# Refining a minibinder against a putative sterol carrier protein

The binder covered a methionine-rich surface on a putative sterol carrier protein from Desulfitobacterium. Two helical stretches supplied most of the hydrophobic side chains, and a short strand and its adjoining loops offered backbone groups for hydrogen bonding.

Target sequence: MNSPKALMDDFIKKTEEKAELTSSINGVYQYDFSASDHGVWSVTFENGKAVYKEGEVQDPVVTIKAKFDTFVDFYQGKLNAMSAVMTGKIKIKGNMSAAMKMQQFL

Starting binder, 76 residues: DVDFAAIRSDEERIEAGRVLVDALRRYLRGEPTDADRDTMREGKIHFFKAAGLEEDPADVPDEELARFVVPLAESQ

Backbone model:
């Protein structure tokens, strides 16, 4: 995955594969890749569907901040989540429980 | 045996995380030691700082901490 758009396309596919999990989630999840110049992105969960867009959103339930390549390593199972948090490579702002729900897609 | 105030390297940060997770696992099984309670108290502060969480650690119960942190360690 060489771009946030490719990452988001893959994630939407995962949400479609796990329809029951997707239906249990509501809210806007923000992914801030700006530290590596990859923009700010968000995924909106509503009515059993997930859609993404580029751009900052107001009042997301959680924001995950990381360099894009770091997040891709985590997303691909190459970087342990606890290690990434303890070393400061992934930051979490907002609802901790919401952040944990996202890992269930991976 | 981890001094959370003295942590200075990524290796030490990862080890602090493992120690915290082990204490929280014992807590969830209903078998925390006195040392585990100290570990959970100090480790929660360090975890929040590392994660960038702005919540006051004192406002987060040990059970909520355990339910969030233990799955992070098991997410592989």
């Amino acid at each position: 995955m060489n771009s946030p758009k490719a990452l988001m396309d893959d994630f939407i596919k995962k949400t479609e594969e796990k329809a029951e999990l997707t239906s249990s989630i509501n809210g806007v999840y923000q992914y801030d890749f700006s530290a590596s110049d990859h923009g700010v992105w968000s995924v909106t969960f509503e009515n059993g569907k997930a859609v993404y867009k580029e751009g900052e959103v107001q009042d997301p339930v959680v924001t995950i901040k990381a360099k894009f390549d770091t997040f891709v390593d985590f997303y691909q199972g190459k970087l342990n989540a606890m290690s990434a948090v303890m070393t400061g490579k992934i930051k979490i702002k907002g609802n901790m429980s919401a952040a944990m729900k996202m890992q269930q897609f991976l | 045996d981890v001094d959370f105030a003295a942590i200075r390297s990524d290796e030490e940060r990862i080890e602090a995380g493992r120690v915290l997770v082990d204490a929280l696992r014992r807590y969830l099984r209903g078998e925390p030691t006195d040392a585990d309670r100290d570990t959970m108290r100090e480790g929660k502060i360090h975890f929040f700082k590392a994660a960038g969480l702005e919540e006051d650690p004192a406002d987060v119960p040990d059970e909520e901490l355990a339910r969030f942190v233990v799955p992070l360690a098991e997410s592989q």

The binder's first helix lay against target M82, S83, M86 and T87, its second reached across to the strand, and its third covered target M96 through Q103. All structures and binding outcomes here were computed, not measured. Each step mutated the incumbent, the best design up to that point. Residues belong to the binder unless labelled as the target's.

## Step 1: I14->S + V21->Y + L72->I

In the first helix, I14 touched target S83 and T87, and V21 touched target M82. L72, in the third, met target A81, M82 and Q103. Computed binding hardly moved, and the incumbent stayed. Y21 still met target M82, but S14 only grazed target T87 and I72 had no lasting contact. New packing, including L20 against target M82, may have compensated.

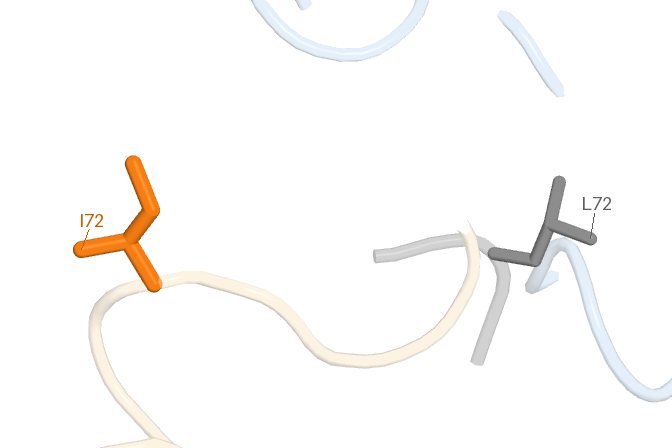
L72->I, with the old binder overlaid on the new pose, the old side chain gray and the new orange; target residues, otherwise blue, are too distant to appear. Throughout, dashed lines are the polar contacts of just the one model drawn; the description keeps to bonds found in a majority of the models.

## Step 2: L65->F + V69->I

Within the third helix, L65 had no steady partner and V69 rested on target M82. The prediction was essentially level, so neither mutation was kept. I69 preserved that packing and F65 merely brushed target M96, suggesting that the added bulk found little to fill.

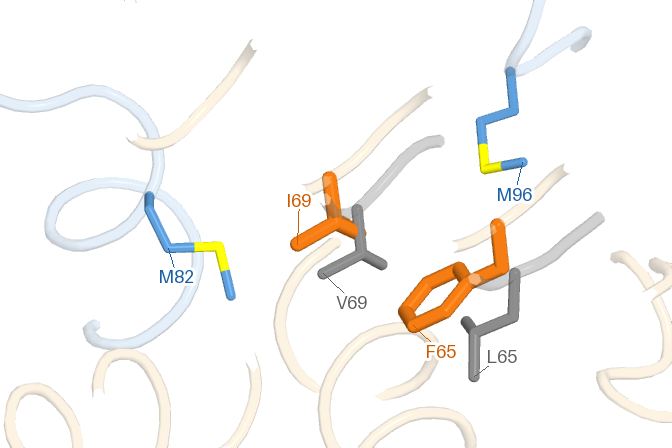
V69->I and L65->F, with target M82 and M96.

## Step 3: R29->A + I45->P

Neither R29 in the first helix nor I45 in the second engaged the target. The calculation showed no real preference, leaving the incumbent in place. Both positions remained outside the interface. Hydrogen bonds appeared from E55, E64 and F68, perhaps offsetting the loss of H46 and F47 packing against target M86.

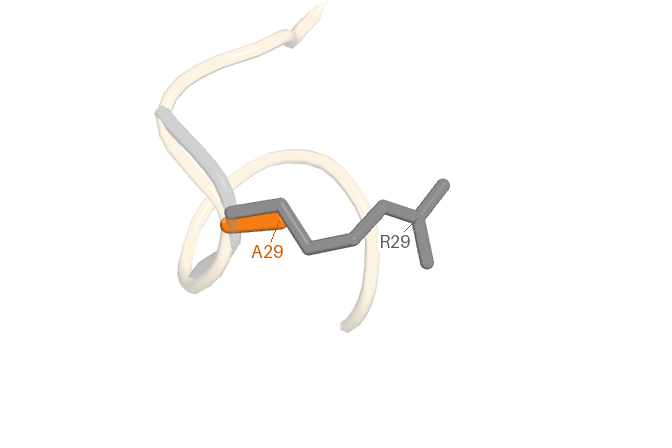
R29->A, with the old binder overlaid on the new pose and no target residue near enough to draw.

## Step 4: A16->D + L72->H

A16, in the first helix, grazed target M86, while L72 lay against target A81, M82 and Q103. This pair came out behind in the prediction and was dropped. Neither new side chain held a contact. Isoleucine at 72 had lost the same contacts without a net penalty, so the cost may have come from placing charged or polar groups near the methionines.

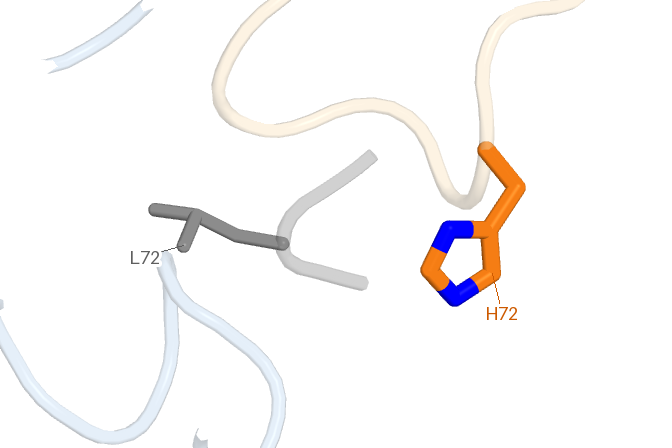
L72->H, with the old binder overlaid on the new pose and no target residue in range.

## Step 5: D10->E + E15->A + G17->F + L53->F

Along the first helix, D10 touched target T87, E15 was free, and G17 skimmed target M82 and M86. L53, in the loop after the second helix, met target I92 and M96. Computed binding went down sharply, and the set was discarded.

E10 kept its contact and A15 made none. F53 spread onto target N95 and A99 and formed a backbone hydrogen bond with target I92. F17 pressed on target M86, while R13, V21 and H46 lost contacts. A ring replacing glycine may have wedged the surfaces apart, although that mutation was not isolated.

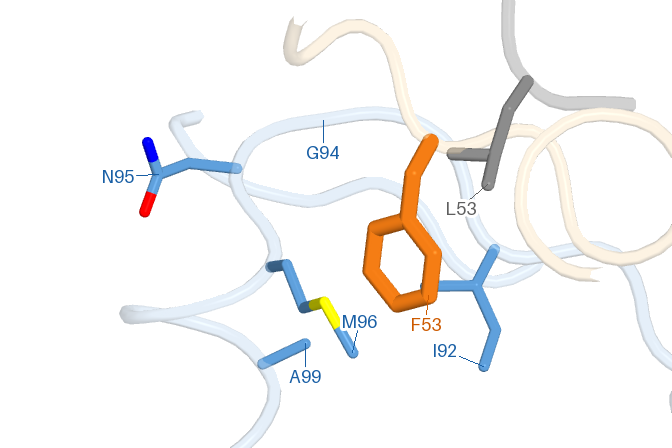
L53->F, with target I92, G94, N95, M96 and A99.

## Step 6: D10->S + A50->T

D10 leaned on target T87. A50, in the second helix, touched target M86 and hydrogen-bonded through its backbone to target K91. The calculation disfavored the pair, which was not retained. T50 kept alanine's interactions, but S10 scarcely reached target T87 and H46 lost target M86. Either the shorter serine or crowding by the branched threonine could have been responsible.

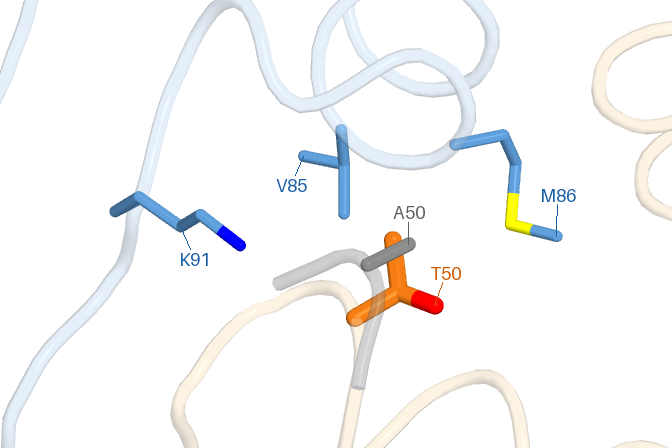
A50->T, with target V85, M86 and K91.

## Step 7: R8->E + E11->D + G17->S

R8 and E11, around the start of the first helix, had no stable contacts, and G17 lightly touched target M82 and M86. The variant fell behind the incumbent in the prediction and was set aside. E8 and D11 stayed free, S17 packed against both methionines, and R13 again lost target T87. Even a small side chain at 17 may have disturbed the helix's seating, though the charge reversal could also have mattered.

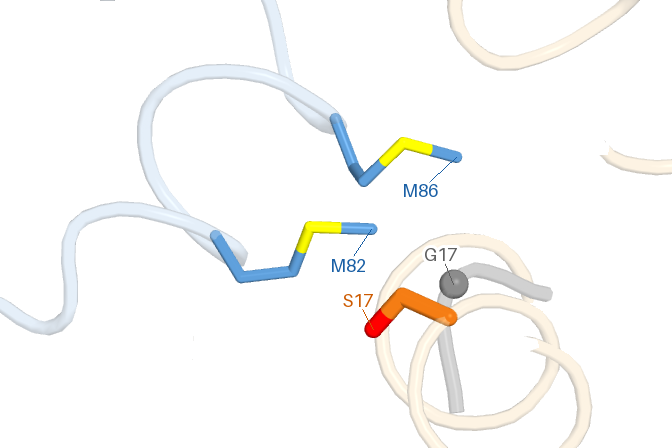
G17->S, with target M82 and M86.

## Step 8: D10->I + F47->I

D10 contacted target T87, and F47, in the second helix, spanned target M82, V85 and M86. The pair was strongly disfavored by the calculation and dropped. I10 made only glancing contact, and I47 no longer reached target M82. A new salt bridge between E54 and target K93 apparently could not make up for the lost packing.

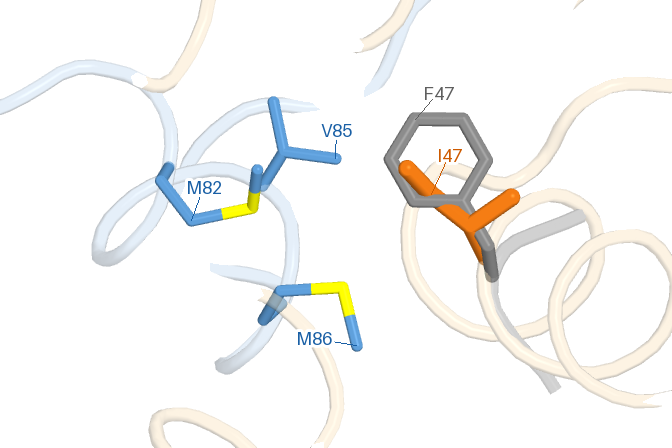
F47->I, with target M82, V85 and M86.

## Step 9: D10->Y + F47->V + Q76->N

D10 sat against target T87, F47 against target M82, V85 and M86, and the terminal Q76 against target N80. Computed binding fell steeply, so the incumbent stood. Y10 kept its partner and N76 hydrogen-bonded to the backbone of target L79, but V47 retained only target M86. Smaller branched residues seemed unable to match the ring's reach, although both replacements came with a mutation at 10.

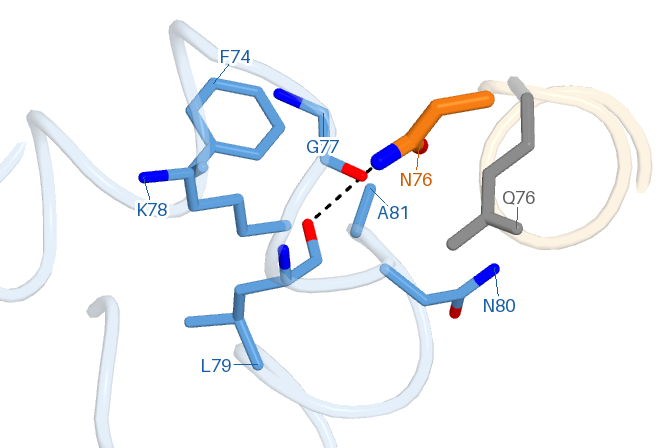
Q76->N, with nearby target residues including L79, N80 and A81.

## Step 10: H46->F + E54->Q + F68->I + P71->S

H46, in the second helix, touched target M86, and loop residue E54 brushed target K93. In the third helix, F68 covered target I92, M96, A99 and M100, and P71 met target M100. The prediction was about even, and nothing was carried forward. F46 kept its contact, Q54 had none, I68 held only target M96, and S71 grazed target M100. Gains elsewhere, including a hydrogen bond from S75 to target Q103, may have balanced the losses.

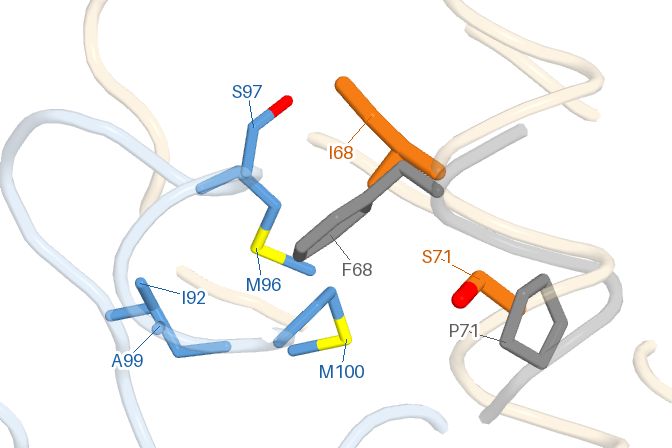
F68->I and P71->S, with target I92, M96, S97, A99 and M100.

## Step 11: L53->F + E54->D

In the loop, L53 lay on target I92 and M96, while E54 just reached target K93. This design came out ahead in the prediction and became the incumbent. F53 kept leucine's partners, added target N95, and paired its backbone with that of target I92. D54 hydrogen-bonded to the backbone of target G94. Together they probably fastened the loop along the strand's edge, which also suggested that F53 had not caused the decline in step 5.

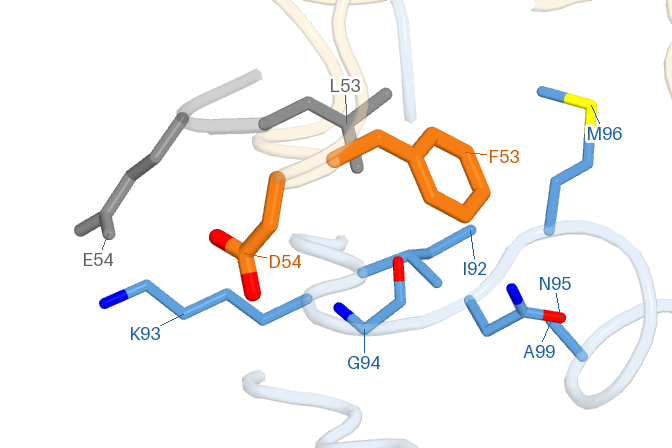
L53->F and E54->D, with target I92 through M96 and A99.

## Step 12: E55->D + E64->Q

In this incumbent, loop residue E55 hydrogen-bonded to the backbone of target M96, and E64, in the third helix, to target S97. Computed binding went up, and both mutations were kept. The bonds survived, with D55 now also touching target N95 and Q64 touching target M100, although H46 and R67 lost their packing. The shorter aspartate may have drawn the loop closer, and a neutral amide may have suited the neighboring methionine.

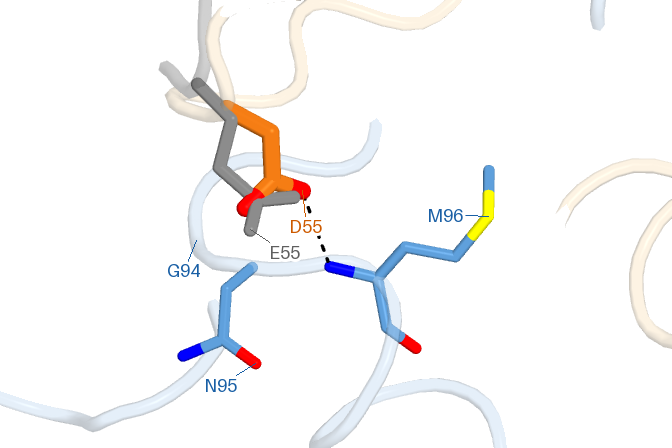
E55->D, with target G94, N95 and M96.

## Step 13: A5->D + H46->V

A5, near the amino terminus, had no persistent contact, and by now neither did H46. Predicted binding was much the same, and the incumbent remained. D5 stayed free and V46 only skimmed target M86, consistent with both positions being peripheral.

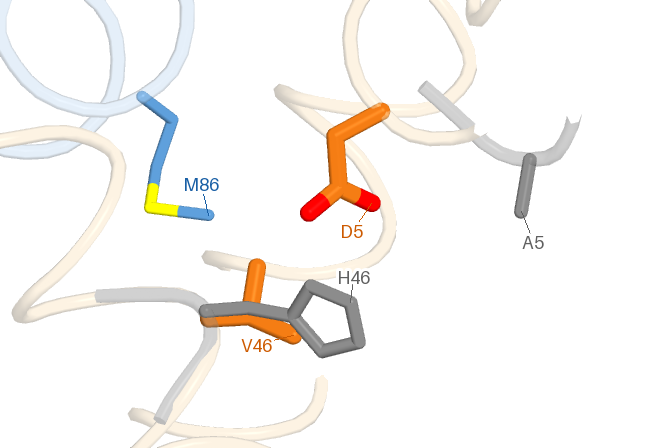
H46->V and A5->D, with target M86.

## Step 14: F4->W + E15->Y + P32->A

F4 and P32 lay in loops and E15 in the first helix, all without steady target contact. The calculation favored the trio, making it the incumbent. None of the new residues engaged the target either, so the contacts did not explain the gain.

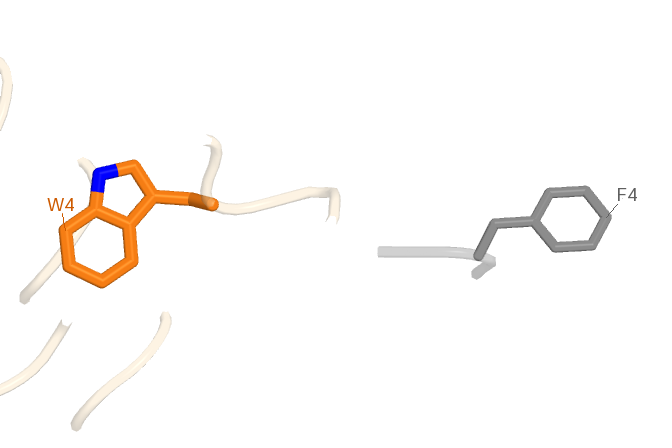
F4->W, with the old binder overlaid on the new pose and no target residue close enough to show.

## Step 15: S9->T + I45->P + F48->I + P71->G

Loop residue S9 and helical I45 were off the interface. F48, in the second helix, rested on target M96, and P71 now grazed target Q103. The combination moved ahead in the prediction and was adopted. T9 and P45 made no contact, while I48 and G71 touched only lightly. V60 and Q64 gained packing against target M96, although Q64 lost its bond to target S97 and A50 left target M86. Removing the ring at 48 may have let other residues close around target M96.

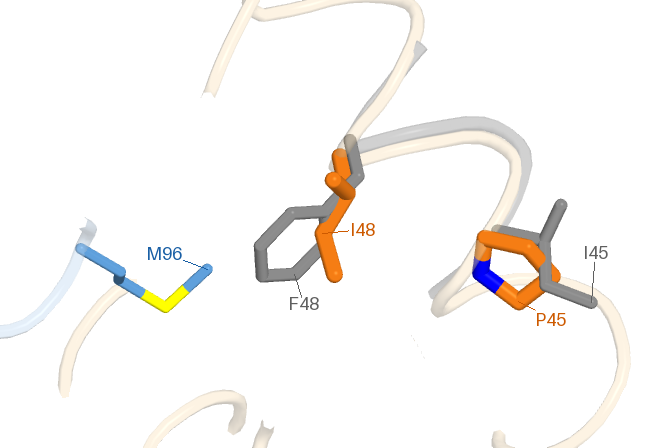
F48->I and I45->P, with target M96.

## Step 16: G17->V + Q64->L

G17 still skimmed target M82 and M86, and Q64 lay against target M96 and M100. The pair came out far behind in the prediction and was rejected. L64 traded target M100 for target S97. V17 packed against target M82 and M86, while R13, F47 and F68 lost target T87, V85 and I92, respectively. As with phenylalanine and serine, bulk at 17 probably shifted the binder, though L64 may have contributed.

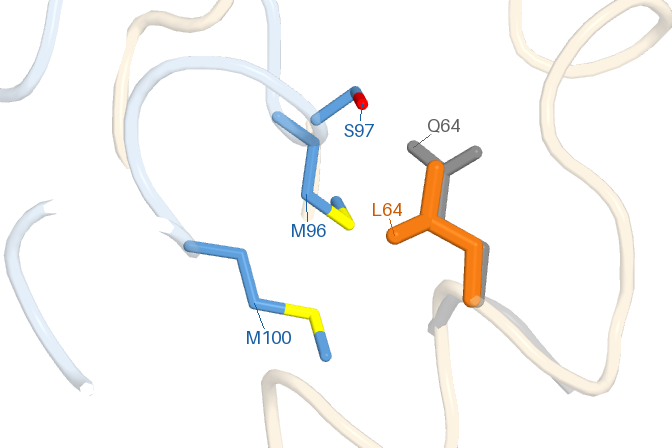
Q64->L, with target M96, S97 and M100.

## The final design and what this surface wants

The best design overall was the incumbent from step 15, far ahead of the start in predicted binding and with a confidently modelled interface. It carried F4->W + S9->T + E15->Y + P32->A + I45->P + F48->I + L53->F + E54->D + E55->D + E64->Q + P71->G.

Final sequence: DVDWAAIRTDEERIYAGRVLVDALRRYLRGEATDADRDTMREGKPHFIKAAGFDDDPADVPDEQLARFVVGLAESQ

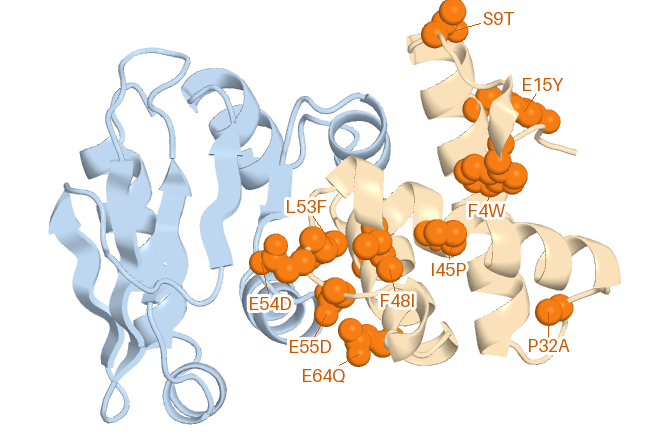
The final complex, with the target pale blue, the binder pale orange and side chains that differ from the start as orange spheres.

The predictions favored hydrophobic cover over the methionines: an aromatic F47 across target M82, V85 and M96, with V21, V69 and L72 around target M82. F68 and a neutral Q64 covered target M96 and M100, though positions 21, 68, 69 and 72 tolerated some substitution. D10, R13 and I14 lined the edge at target T87.

They also favored a close fit along the target's strand and the loop beyond it. Backbone hydrogen bonds came from A50, A51 and F53, whose ring added packing. Short acidic residues at 54 and 55 bonded to the backbone of target G94 and M96, and D54 finally formed a salt bridge with target K93.

The calculation disfavored designs with a side chain added at G17, a smaller branched residue at F47, or the pairs A16->D + L72->H and D10->S + A50->T. Since mutations always came in groups, these preferences remained inferences, best supported for keeping glycine at 17 and phenylalanine at 47.